# Mutating a nanobody against a TusA family sulfurtransferase

Target, a TusA family protein from Polymorphobacter: MTGPTLIDARGLRCPWPVLRLARALRDGASVELLSDDPAAAGEVAAFAAGRGLKIIASESAAGSMRFVVGG

Starting nanobody (VHH): QVQLVETGGGLVQAGGSLRLSCAASGSTSSIELMGWFRQAPGKEREFVATISLIIGKLYYADSVKGRFTISRDNGKNMVYLQMHSLKPEDTAIYYCAAYDLEGDYDEDELDYWGQGTQVTVSS

Co-folded model of the target and the binder:
Amino acid sequence: MTGPTLIDARGLRCPWPVLRLARALRDGASVELLSDDPAAAGEVAAFAAGRGLKIIASESAAGSMRFVVGG
Amino acid sequence: QVQLVETGGGLVQAGGSLRLSCAASGSTSSIELMGWFRQAPGKEREFVATISLIIGKLYYADSVKGRFTISRDNGKNMVYLQMHSLKPEDTAIYYCAAYDLEGDYDEDELDYWGQGTQVTVSS
């Protein structure tokens, strides 16, 4: 059993973080997403709600955000 | 596997309007973003407007906000760019492009591109 796929989307503007997240989740695995676009939290939340997925973890530190999405 | 075809380009006077259309055909069920980019002679291709199909949000370049409107036909794979208050600096080849969830997730590249349609704005 492997951990979540890591997608590093720091330096990318929306909608790119959520698009990369969506592509990585095609296989039903959980995904760890890193972003520094302040709009990303809202877009990840909208994406998860629309797909019936859970935000398993959500953390902020030093101008970066980390999300774990799956379920 | 997806084909994008642009129509609606042409020659228009400054201050005028044009409407571009992009038809997507083929295996389109996994397309999650569509939009418009443009390239003027001697310049790099630049973002104009996109619509995210995942979350239903519209994105515009600052240079076109308030003048251009992107929209979508819900029952068809059609995307439109309505252009108003056109300026000579809007002269470019306009490309439709699309992001497919079936692609590789490690790049910020659009997966499909149309052939382009010329927009020329004369003063």

The site was mostly helical. It included the target's hydrophobic W16, V18, L19, A22, A46 and F47, its charged R20, R23, R26, E43 and R51, and its loop residues L12, C14 and P15. Numbering is sequential along each chain, rather than following an antibody scheme. All structures and binding outcomes here were computed, and none was measured.

## 1. E102D and G103S

The calculation rated this CDR3 mutant about level with the starting design, which remained the current lead. D102 formed a salt bridge to target R26 in place of a backbone hydrogen bond, while S103 lost glycine's backbone bonds to target R23 and R26. Gains and losses may have cancelled.

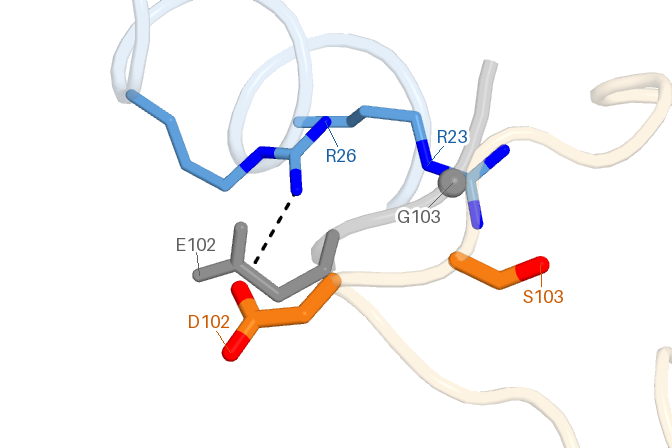
E102D and G103S by target R23 and R26, with old side chains gray, new ones orange and target residues blue. Here and below, any dashes link polar atoms that lie close in one sampled model; a bond that most other predictions lack is treated as absent in the text.

## 2. L110Y

L110Y, in CDR3, was favored by the calculation and became the current lead. Both side chains lay against target W16, but the tyrosine's ring probably offered the indole a broader surface. Binder L33 now reached that tryptophan too.

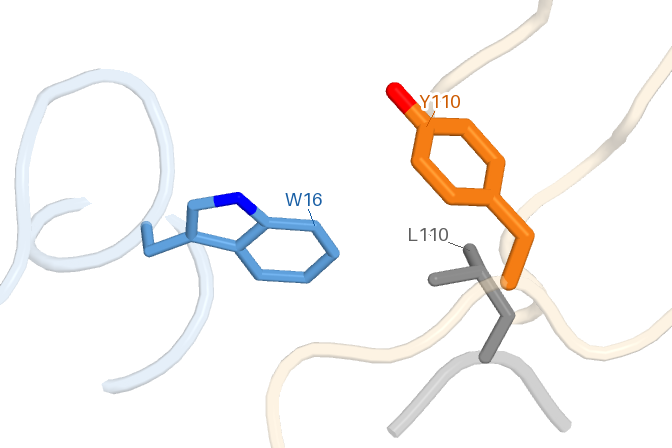
L110Y beside target W16.

## 3. I54L and L101I

I54L in CDR2 with L101I in CDR3 was computed to be favorable, and both were kept. L54 retained contact with target L19 and F47, added V18 and A22, and hydrogen-bonded through its backbone to R51. I101 stayed on target A22 and R23 but left R26. Leucine's branching may have suited the hydrophobic patch better, although neither mutation was tested alone.

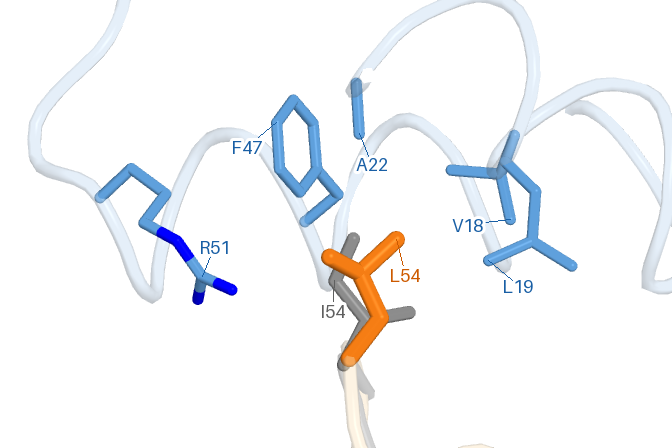
I54L among target V18, L19, A22, F47 and R51.

## 4. Y105N and Y110F

This CDR3 pair was disfavored. N105 made a backbone hydrogen bond to target R23, which the tyrosine had only grazed, and F110 still met target W16. Binder L54 lost its bond to target R51, and binder D108 left target L12. The cost could not be assigned to either mutation.

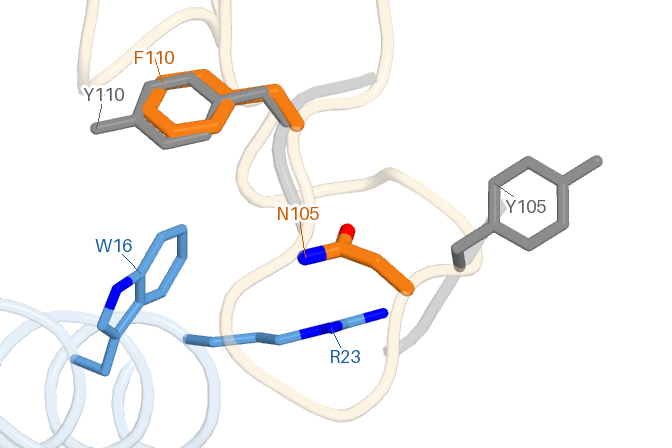
Y105N and Y110F with target W16 and R23.

## 5. S52L and D108P

The calculation favored S52L in CDR2 with D108P in CDR3, making this mutant the current lead. Serine had made no lasting contact, whereas L52 rested on target P15 and L19. P108 stayed against target L12 and W16 but gave up the aspartate's salt bridge to R20. The added nonpolar surface plausibly outweighed that loss.

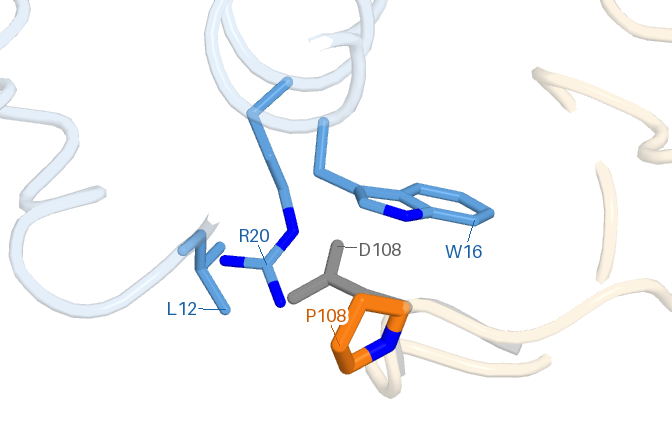
D108P near target L12, W16 and R20.

## 6. L54A

Shortening this CDR2 residue was strongly disfavored. Alanine touched only target F47, losing V18, A22 and the backbone bond to R51. As a lone mutation, it showed how much the prediction depended on this leucine, probably because a methyl group could not span the patch.

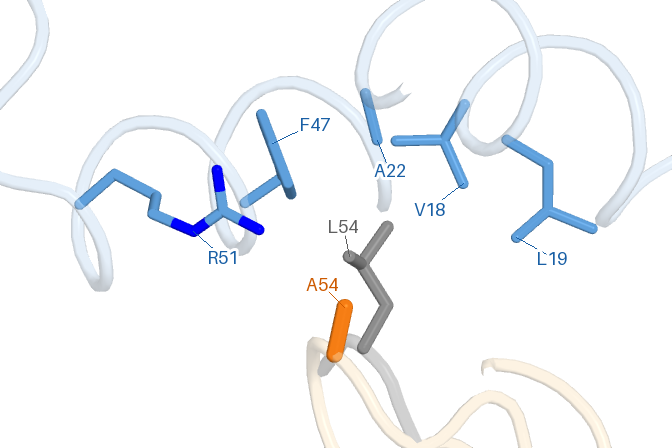
L54A among target V18, L19, A22, F47 and R51.

## 7. Y99W and Y110L

Together, these CDR3 mutations were computed to be unfavorable. W99 added target R23 to the tyrosine's contacts with W16 and L19. L110 still touched target W16, but binder L33 lost both W16 and L19. Undoing the earlier gain at position 110 likely contributed, leaving tryptophan's own effect unclear.

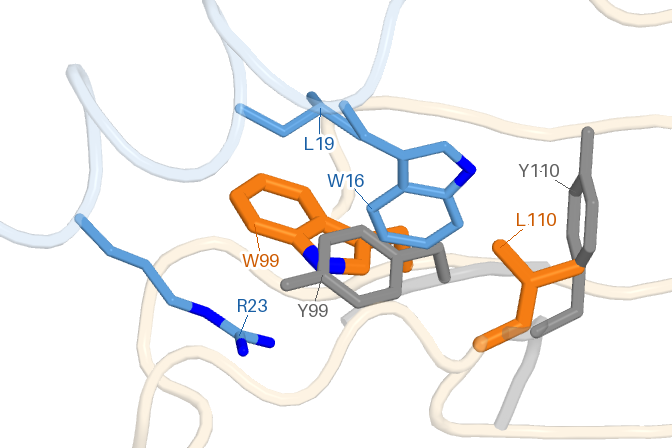
Y99W and Y110L with target W16, L19 and R23.

## 8. I55K and Y59N

This CDR2 mutant was heavily disfavored, and its position on the target could not be reliably modelled. I55 had covered target E43, A46 and F47, while Y59 had touched P15 and hydrogen-bonded to E43. Replacing both with polar side chains presumably removed too much nonpolar contact, even with a glutamate nearby for lysine.

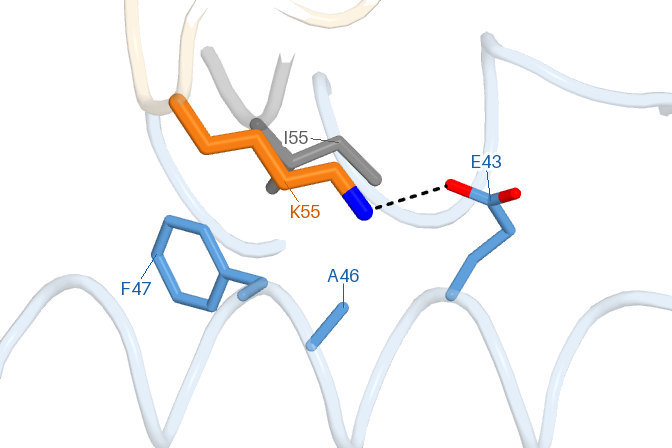
I55K by target E43, A46 and F47.

## 9. I55V

The calculation disfavored this conservative CDR2 change. Valine held on to target A46 and F47 but no longer reached E43, suggesting that isoleucine's extra carbon helped fill the space.

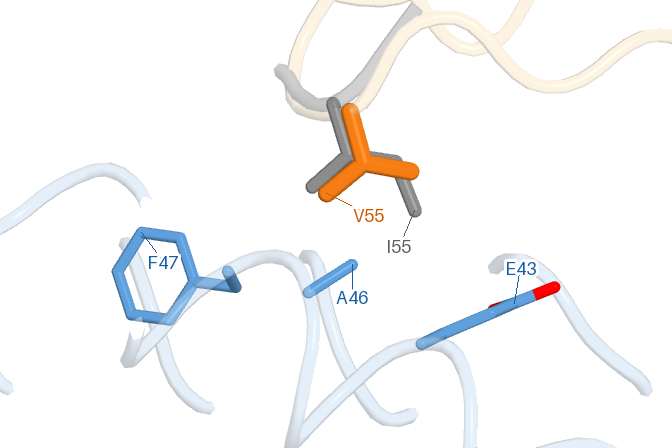
I55V by target E43, A46 and F47.

## 10. L33I and Y99I

L33I in CDR1 with Y99I in CDR3 came out highly unfavorable. I33 kept target P15 and L19 but lost W16, while I99 touched W16 and L19 as tyrosine had. Binder K57 also lost its salt bridge to target E43. Both replacements were hydrophobic, so shape was the likelier problem.

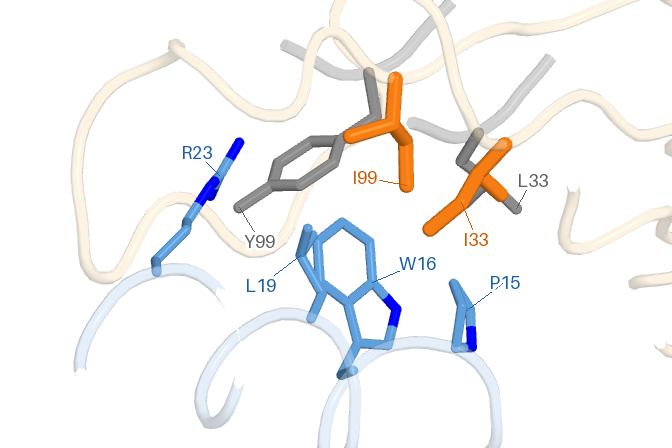
L33I and Y99I with target P15, W16, L19 and R23.

## 11. Y99K and P108N

These two CDR3 mutations were disfavored. K99 retained target W16 but lost L19, and N108 merely brushed W16, where proline had contacted both it and L12. Polar side chains seemed a poorer cover for this hydrophobic surface.

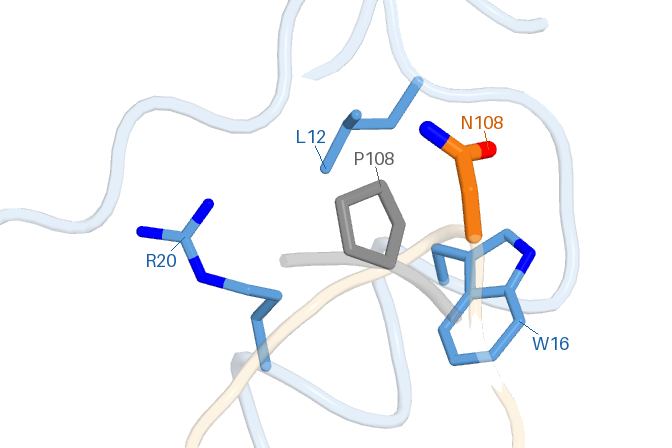
P108N near target L12, W16 and R20.

## 12. L33S

A single serine in CDR1 was computed to be very unfavorable. Leucine had spanned target P15, W16 and L19, whereas serine scarcely reached L19. The nanobody shifted, bringing its own framework residues F37 and F47 against target W16 and P15, respectively. L33 therefore appeared to anchor the binding orientation.

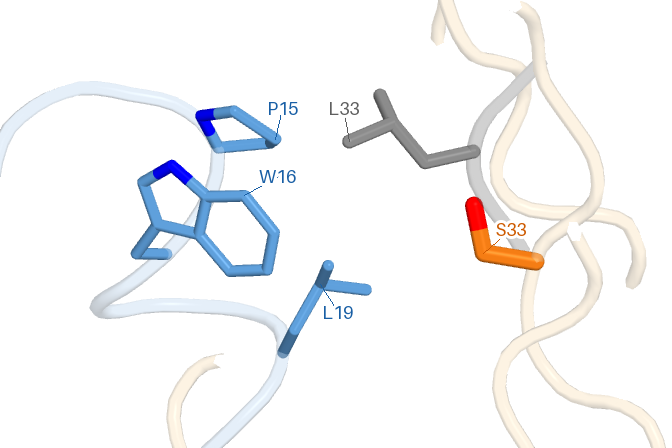
L33S by target P15, W16 and L19.

## 13. Y59I and G103S

Y59I in CDR2 with G103S in CDR3 was favored, and both passed into the current lead. I59 settled against target C14, giving up tyrosine's contact with P15 and hydrogen bond to E43. S103 lost a backbone bond to target R23. These contacts did not readily explain the gain. G103S had appeared in an earlier neutral pair, which pointed tentatively to Y59I.

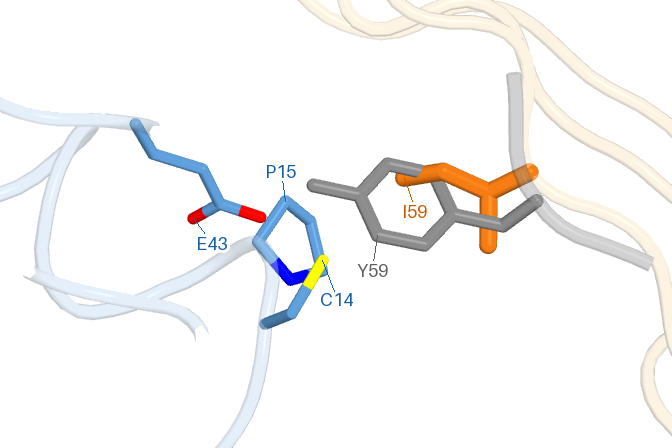
Y59I with target C14, P15 and E43.

## 14. Y99K and E102D

The calculation disfavored this CDR3 combination. K99 again missed target L19. D102 preserved the salt bridges to target R23 and R26, though the shorter acid no longer lay along R26. Both lysine mutants had fared worse, making Y99K the likelier cause.

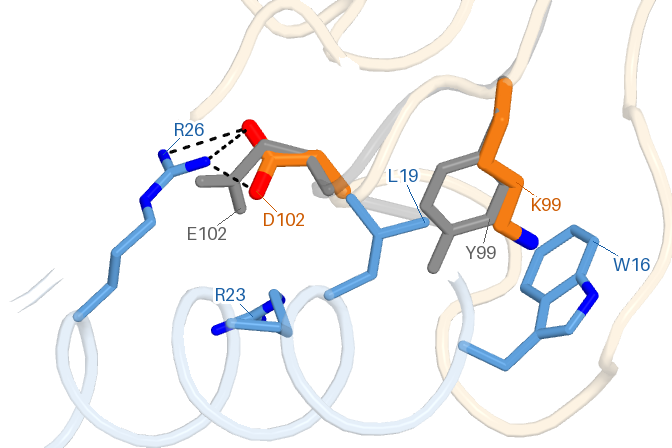
Y99K and E102D with target W16, L19, R23 and R26.

## 15. L52N and L54N

Two asparagines in CDR2 were strongly disfavored, and no dependable binding geometry emerged. The leucines had together covered target P15, V18, L19, A22 and F47. Amides of similar size would probably have been costly to bury there without hydrogen-bond partners.

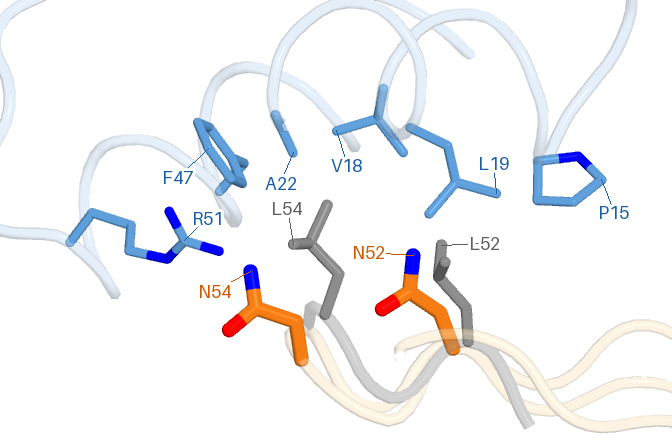
L52N and L54N with target P15, V18, L19, A22, F47 and R51.

## 16. E102D and P108D

This CDR3 pair was computed to be roughly neutral and was not adopted. D102 bridged to target R26 but not R23. D108 kept target L12 and W16 and restored the salt bridge to R20. That aspartate could return without evident cost hinted that S52L had supplied the gain in mutant 5.

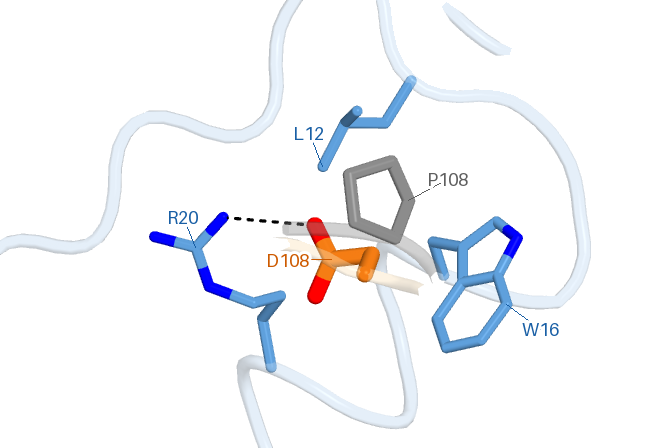
P108D near target L12, W16 and R20.

## 17. L54H and D106N

L54H in CDR2 with D106N in CDR3 was markedly unfavorable, leaving the modelled complex uncertain. L54 had occupied the patch of target V18, A22 and F47, and D106 had bonded to target R20 through its backbone. Given the other results at position 54, the polar histidine was the stronger suspect, though it was not isolated.

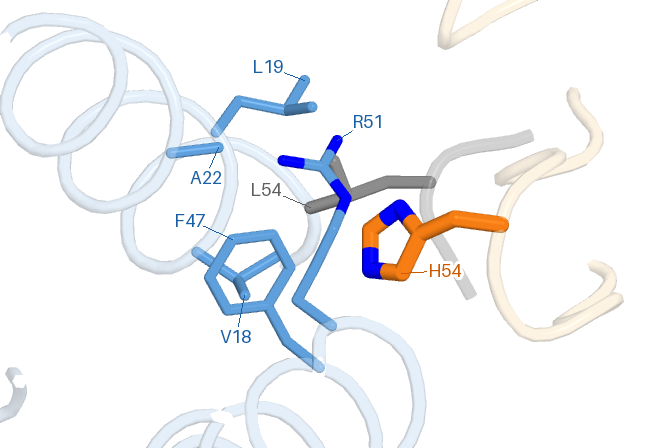
L54H among target V18, L19, A22, F47 and R51.

## 18. L52F and P108V

The calculation strongly disfavored L52F in CDR2 with P108V in CDR3. F52 added target V18 to P15 and L19, while binder L54 lost V18 and its bond to target R51. V108 kept proline's contacts with target L12 and W16. The larger ring may have crowded L54, although valine could also have contributed.

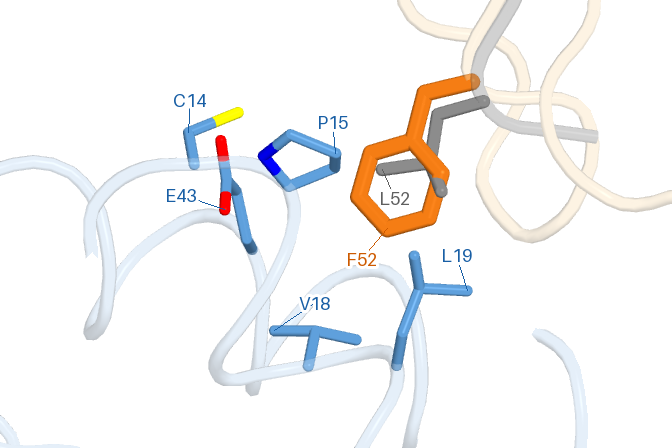
L52F with target C14, P15, V18, L19 and E43.

## The resulting design

Mutant 13 was the best overall, carrying S52L, I54L, Y59I, L101I, G103S, D108P and L110Y. It was computed to be far more favorable than the start, with a confidently predicted interface.

Final sequence: QVQLVETGGGLVQAGGSLRLSCAASGSTSSIELMGWFRQAPGKEREFVATILLLIGKLIYADSVKGRFTISRDNGKNMVYLQMHSLKPEDTAIYYCAAYDIESDYDEPEYDYWGQGTQVTVSS

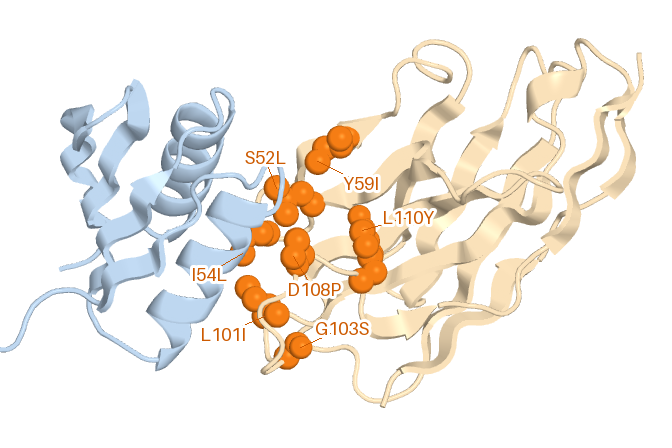
The final complex, target pale blue and binder pale orange, with side chains that differ from the start as orange spheres.

## What this target wants from a binder

The predictions favored closely fitted hydrophobic side chains. The clearest cases were binder L33 across target P15, W16 and L19, binder L54 on target V18, A22 and F47, and binder I55 on target E43, A46 and F47. Tyrosine was preferred over leucine at binder position 110, against target W16. Evidence from paired mutations also supported binder L52 and Y99 over target L19, with I59 and I101 nearby.

Around this core, binder K57 paired with target E43, and binder E102 with target R23 and R26. Binder position 102 appeared to accept either acid, and 108 either proline or aspartate.

The predictions argued against shrinking binder residues 33, 54 or 55, putting polar side chains into the hydrophobic core, and probably enlarging L52. New salt bridges or extra contacts did not reliably compensate for a disturbed hydrophobic fit.